# Nanobody recognition of a DUF433 protein

The target is a bacterial DUF433 domain-containing protein.

Target sequence: MSDNDLLSRISIDPNICFGKPCIRGHRIWVSLILDYLAGGTTIEEVLEAYPSIEREDVLACIAYGAEMVRDVFVELPLTKKKEASA

Starting nanobody, numbered sequentially along the chain: QVQLVESGGGLVQAGGSLRLSCAASGSISNIIRMGWYRQAPGKERELVAAILFFGSTDYADSVKGRFTISRDNAKNTVYLQMNSLKPEDTAVYYCNFIAEERIGGRLRLVSYWGKGTPVTVSS

Modelled complex:
């Protein structure tokens, strides 16, 4: 399945989801789905909690994230092993 | 620690009724879904009924029209009214909540399970 087919499942509309990327037709933020996955939630767990969406909708959120960072650099914390309490 | 506590199971004759209850022992915020599952001996655990935050319900085909799921959001409690019980309904019934939680600074879905309450329907 190509990224273009998956990306068609994502909508950006100023009148829907406060203009943020959402799963088309579901008012569910792409960022919410990606946060769940990054936190260790499986795709199957997402689908159980949100039975109205499909596996391809979750994959579309991942594809959207990949597309957004394809040519963008984000500075990551290096050697930040030591914590400092204020 | 949040624990789910089930009650209302037991032995009942075919055609009878039972009402299962399940409550959390502590506070759970942002519950997305509450549900009941069952597992008969030698079978896989199956969904019986689920209720979403906004009240949408889903039922297994085998229980439609006989079972009713409901919830009391103020008490984080889910109920299963089981009518017209059949011997085929004999199983251990498990309560399940799916909630949004922030763990280690990350948002994730967390599933809570009860220990199960046995239901036996005799002919």
């Amino acid at each position: 399945m190509s990224d273009n087919d998956l990306l068609s499942r994502i909508s950006i509309d100023p009148n829907i989801c406060f203009g943020k990327p959402c799963i088309r037709g579901h008012r569910i933020w792409v960022s919410l789905i990606l946060d769940y996955l990054a936190g260790g939630t499986t795709i199957e767990e997402v689908l159980e909690a949100y039975p109205s969406i499909e596996r391809e909708d979750v994959l579309a959120c991942i594809a959207y994230g990949a597309e957004m960072v394809r040519d963008v650099f984000v500075e990551l914390p290096l050697t930040k092993k030591k914590e400092a309490s204020a | 620690q949040v624990q789910l506590v089930e009650s209302g199971g037991g032995l009942v004759q075919a055609g009878g009724s039972l009402r299962l209850s399940c409550a959390a022992s502590g506070s759970i915020s942002n519950i997305i879904r509450m549900g009941w599952y069952r597992q008969a001996p030698g079978k896989e655990r199956e969904l019986v009924a689920a209720i979403l935050f906004f009240g949408s319900t889903d039922y297994a085909d085998s229980v439609k029209g006989r079972f009713t799921i409901s919830r009391d959001n103020a008490k984080n409690t889910v109920y299963l009214q089981m009518n017209s019980l059949k011997p085929e309904d004999t199983a251990v019934y498990y309560c399940n909540f799916i909630a949004e939680e922030r763990i280690g600074g990350r948002l994730r879905l967390v599933s809570y399970w009860g220990k199960g309450t046995p239901v036996t329907v005799s002919s």

Every structure here, like every gain, loss or tie, is computed rather than measured.

## The CDR loops and the target surface from Y36 to P51

The first mutant, L52→A in the binder's CDR2, comes out ahead of the starting design in the prediction. Leucine rests against target P51, whereas alanine makes no lasting contact. That packing appears dispensable, though its loss does not explain the gain. This mutant becomes the current lead.

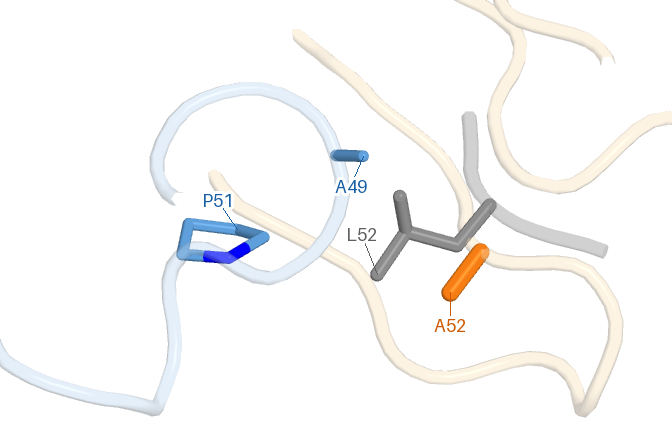
L52→A beside target A49 and P51, with the old side chain gray, the new one orange and target residues blue. Throughout, dashed lines are the polar contacts of just the one model drawn; the text counts only contacts that most of the models share.

With E100→L in CDR3, predicted binding is much weaker than for the current lead. The glutamate lies against target Y36 and hydrogen-bonds to it. A leucine side chain cannot form that bond, a plausible cause of the loss, although the mutant cannot be placed reliably on the target.

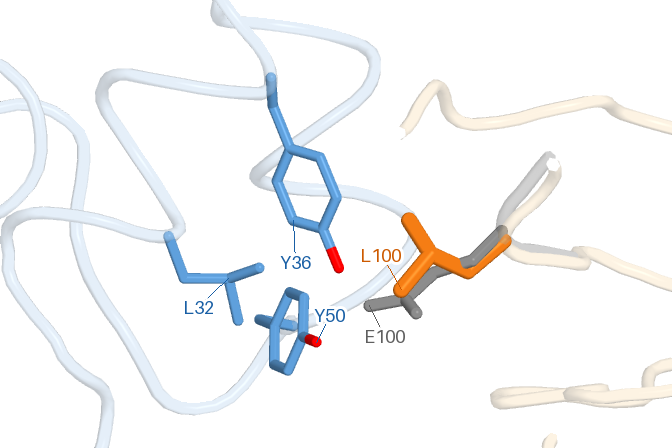
E100→L, overlaid on the earlier pose, with target L32, Y36 and Y50.

The CDR1 replacement N30→R is predicted to stabilize the complex. Neither asparagine nor arginine touches the target consistently, so the contacts offer no explanation. R30 joins A52 in the current lead.

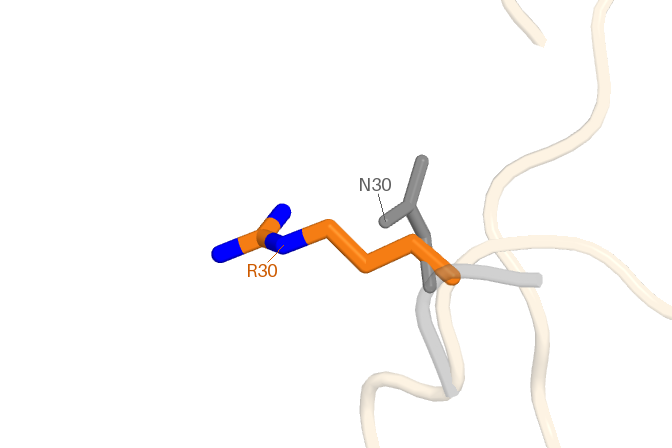
N30→R, with no target residue near enough to draw.

## CDR3 along target residues 35 to 41

The R108→Y mutant in CDR3 is expected to be a far weaker binder. Arginine sits against target G39, while tyrosine leaves the binding geometry uncertain. Glycine exposes the target's backbone, which may suit a slender, flexible side chain better than a rigid ring.

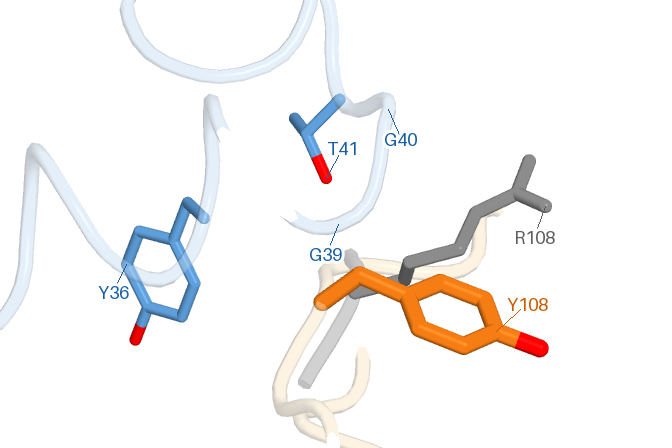
R108→Y with target Y36, G39, G40 and T41.

Next door in the binder, L109→F is predicted to destabilize the complex severely. Leucine nestles among target Y36, T41, V46 and A49 and makes a backbone hydrogen bond to T41. No dependable arrangement emerges with phenylalanine, which is also hydrophobic but probably too large or too flat for this niche.

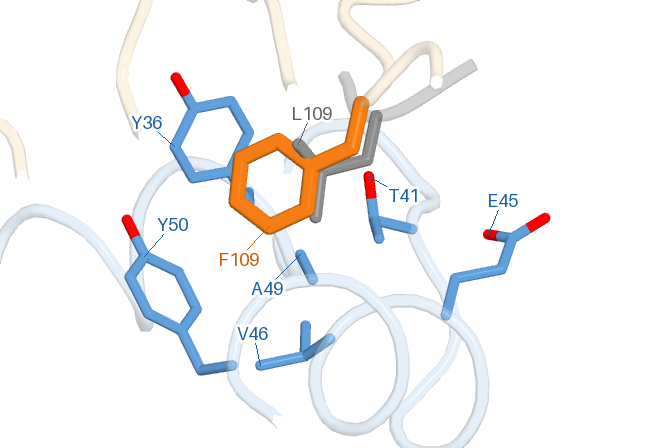
L109→F amid target Y36, T41, V46 and A49.

Predicted binding is weaker with R106→V in CDR3. Both side chains lie against target G39, so the contacts do not account for the difference. Arginine's reach or positive charge may help near this acidic target surface.

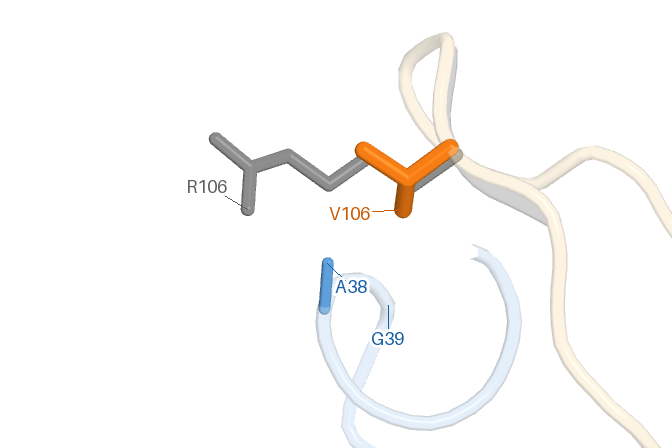
R106→V beside target A38 and G39.

The binder replacement L107→Y comes out behind in the prediction. Leucine leans on target Y36. Tyrosine keeps that contact and adds packing and a backbone hydrogen bond to target D35, while binder R106 gains a salt bridge to D35 and contact with target A38. These additions leave the decline unexplained: a more extensive interface need not be a more favorable one.

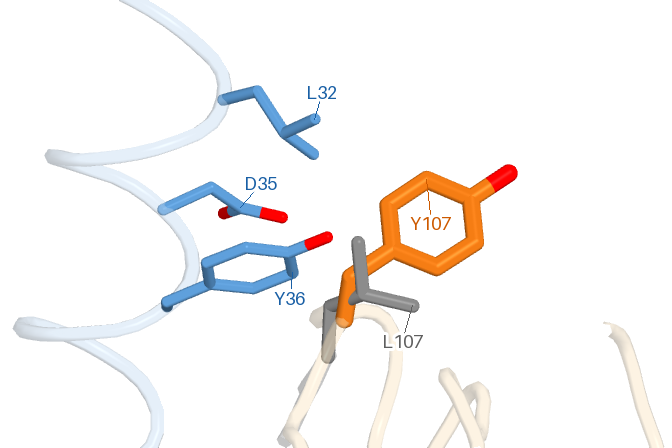
L107→Y with target L32, D35 and Y36.

R108→W in CDR3 makes predicted binding much weaker. Where arginine meets target G39, tryptophan yields no trustworthy placement. Together with the tyrosine result, this suggests that bulky aromatic rings fit poorly here.

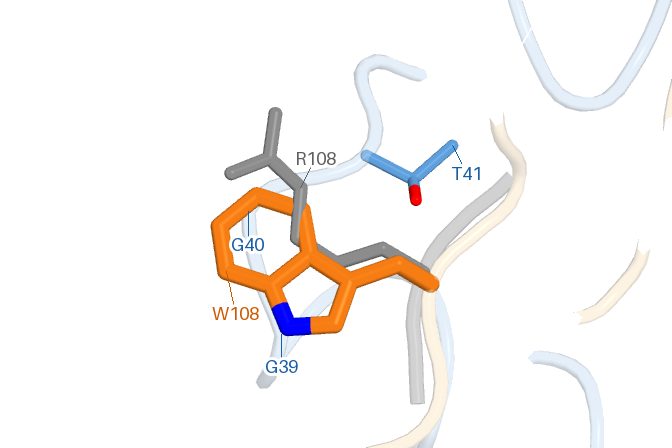
R108→W beside target G39, G40 and T41.

The L107→G mutant falls far behind the current lead in the prediction. Leucine's packing against target Y36 gives way to a glancing approach to D35 and Y36, although binder R106 now reaches target A38. Glycine removes hydrophobic surface and may also loosen the loop.

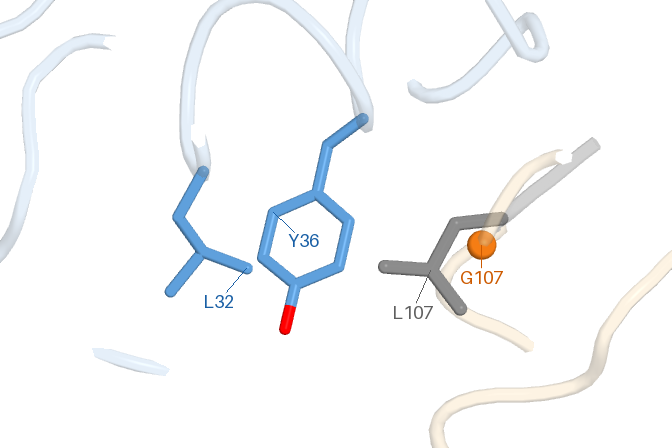
L107→G with target L32 and Y36.

## CDR1 and CDR3 around the target helices

In CDR1, R33→F is predicted to destabilize the complex greatly. Arginine lies against target A49 and P51 in the current lead, but the mutant's position cannot be assigned with confidence. Arginine also bonds to the backbone of target E48 in the starting design, so this site may favor a flexible hydrogen-bond donor.

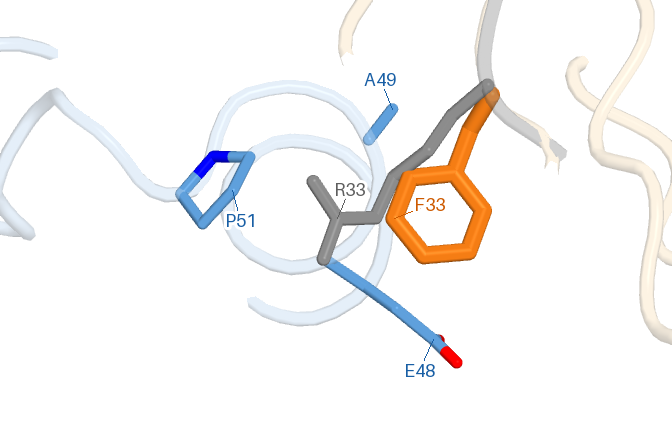
R33→F, overlaid on the earlier pose, with target E48, A49 and P51.

A nanobody carrying L107→W is expected to be a much weaker binder. Tryptophan retains the contact with target Y36 and extends to target L32. Binder R106 gains a salt bridge to target D35 and packing with A38, while binder R33 loses touch with target P51. Since glycine and both rings fare worse than leucine, an intermediate size seems to fit best.

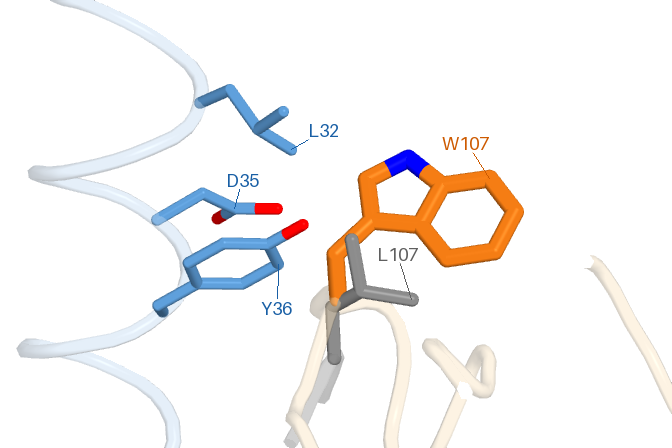
L107→W with target L32, D35 and Y36.

Predicted binding is stronger with E101→A in CDR3. Neither residue holds a steady contact with the target, and binder L109 loses its packing against target V46, so direct contacts do not explain the gain. Removing a negative charge near an acidic target is one possible reason. The current lead now carries R30, A52 and A101.

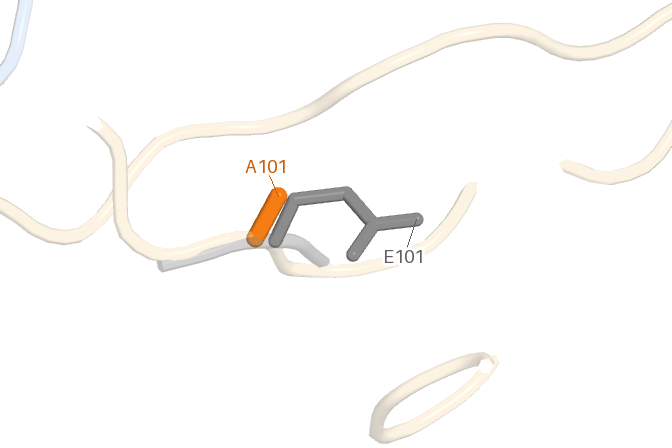
E101→A, with no target residue near enough to draw.

## CDR3 around target T41

The binder replacement R108→T is predicted to destabilize the complex. In the current lead, arginine touches target G39 and forms a salt bridge with target E45. Threonine trades these for a hydrogen bond to target T41, apparently a poor exchange. The penalty is milder than those of the aromatic replacements in the previous lead, perhaps because a small polar group is easier to accommodate.

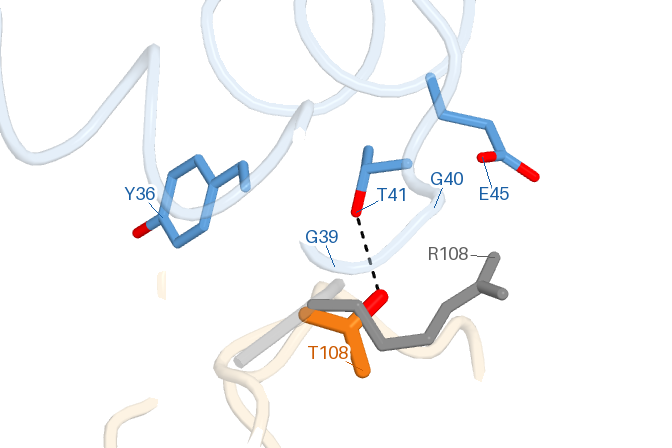
R108→T with target G39, T41 and E45.

L109→P in CDR3 comes out far behind in the prediction. Proline still meets target Y36 and T41, and reaches A49, but the backbone hydrogen bond to T41 disappears. Proline lacks an amide hydrogen and restricts the backbone, and either feature could outweigh the retained packing.

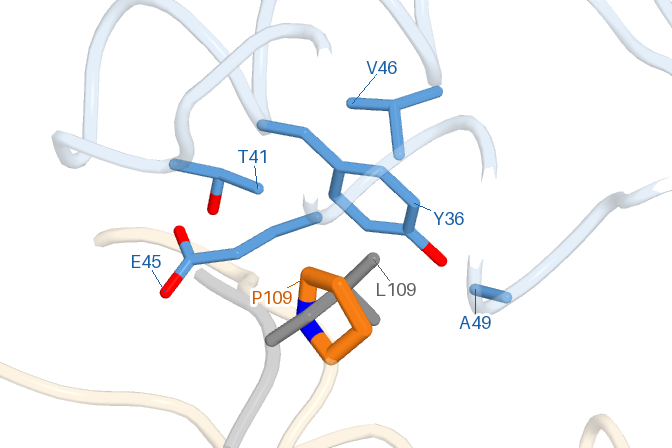
L109→P amid target Y36, T41, V46 and A49.

L109→F, tried again now that the binder carries A101, gives much weaker predicted binding. Leucine packs with target Y36 and T41 and keeps its backbone bond, whereas the phenylalanine mutant has no reliable placement. The same result in both backgrounds supports a requirement for shape beyond hydrophobicity alone.

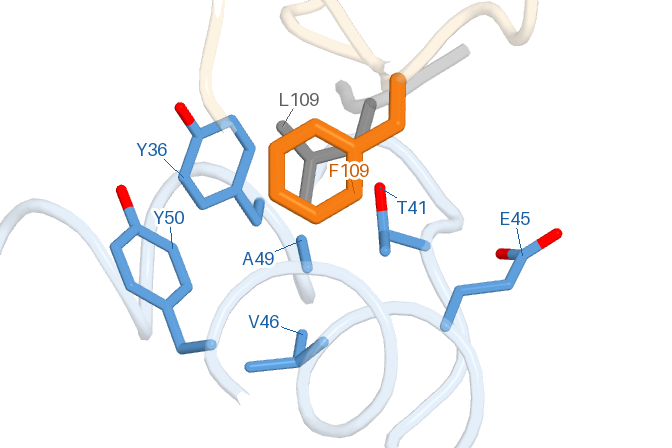
L109→F with target Y36, T41, E45, V46, A49 and Y50.

## CDR1 at target residues 48 to 51

The CDR1 mutant I32→Y is expected to be a far weaker binder. Isoleucine fits against target A49 and Y50, a natural setting for a compact hydrophobic group. Tyrosine may crowd this spot, though the mutant's structure is too uncertain to show it.

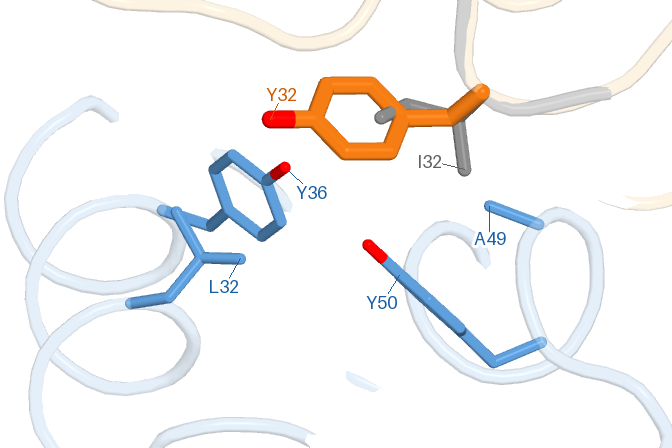
Binder I32→Y, overlaid on the earlier pose, with target L32, Y36, A49 and Y50.

At the neighboring binder position, R33→D is predicted to destabilize the complex sharply. Arginine hydrogen-bonds to the backbone of target E48 and lies along A49 and P51, while aspartate gives no convincing bound arrangement. Like phenylalanine, its side chain cannot donate that bond, and its negative charge may also be repelled by E48.

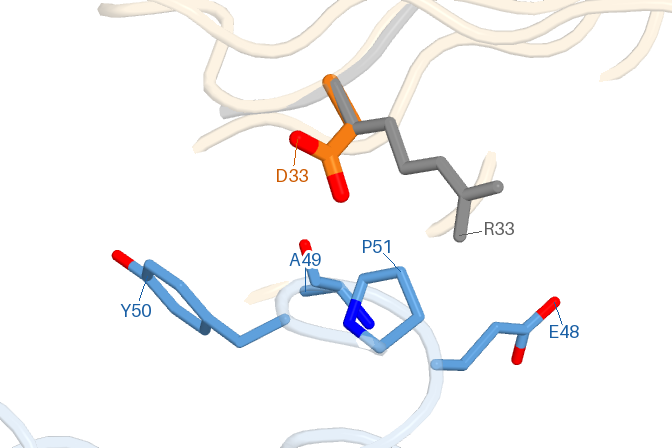
R33→D, overlaid on the earlier pose, with target E48, A49, Y50 and P51.

## CDR2 and CDR3 side chains

F53→Y in CDR2 leaves predicted binding about the same. Neither ring engages the target steadily, so the added hydroxyl seems to find no partner there. The current lead keeps F53.

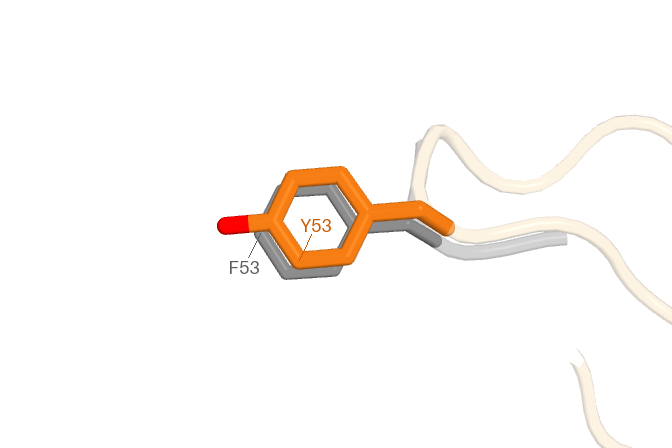
F53→Y, with no target residue near enough to draw.

The CDR3 mutant R102→Y comes out roughly level with the current lead in the prediction. This position makes no persistent target contact before or after, consistent with its tolerance of a very different side chain. The replacement is not carried forward.

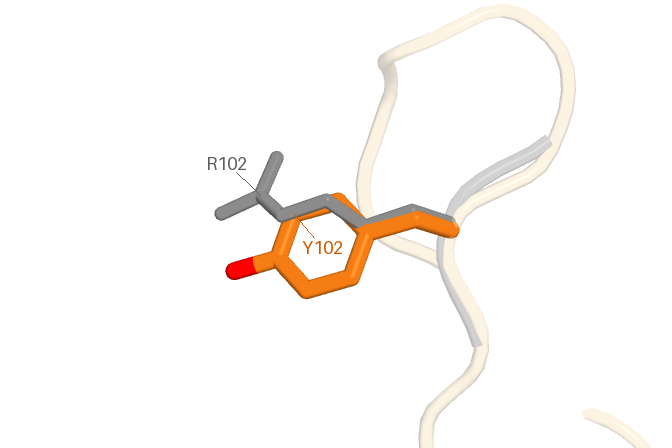
R102→Y, with no target residue near enough to draw.

## The interface as a whole

The best design combines N30→R, L52→A and E101→A. It comes out far ahead of the starting nanobody in the prediction, and its interface is modelled with moderate confidence.

Final sequence: QVQLVESGGGLVQAGGSLRLSCAASGSISRIIRMGWYRQAPGKERELVAAIAFFGSTDYADSVKGRFTISRDNAKNTVYLQMNSLKPEDTAVYYCNFIAEARIGGRLRLVSYWGKGTPVTVSS

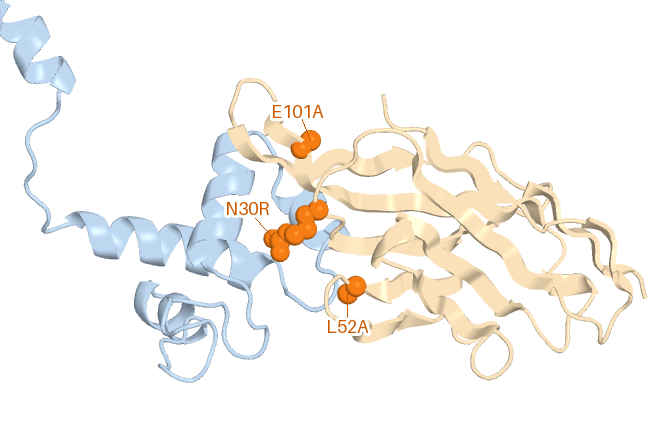
The whole final complex, with the target pale blue, the binder pale orange and side chains that differ from the start as orange spheres.

The predictions favor a binder whose CDR3 covers target Y36, G39 and T41. That calls for leucines at binder positions 107 and 109, an intact backbone hydrogen bond from 109 to target T41, and a hydrogen-bonding partner for target Y36, such as glutamate, at 100. Long, flexible, positive side chains are preferred at 106 and 108, where they lie over target G39 and R108 can reach target E45.

Against target residues 48 to 51, the predictions favor a compact hydrophobic side chain at binder position 32 and arginine at 33. Binder I98 also rests on target E48 and A49, but its preferences are untested.

The modelled results argue against aromatic rings at binder positions 32, 33 and 107 to 109, and against aspartate at 33, leucine at 100, valine at 106, glycine at 107, threonine at 108 and proline at 109. Every predicted gain comes from a position whose new residue has no steady target contact. The favored approach is therefore to preserve the central contacts and vary the residues around them.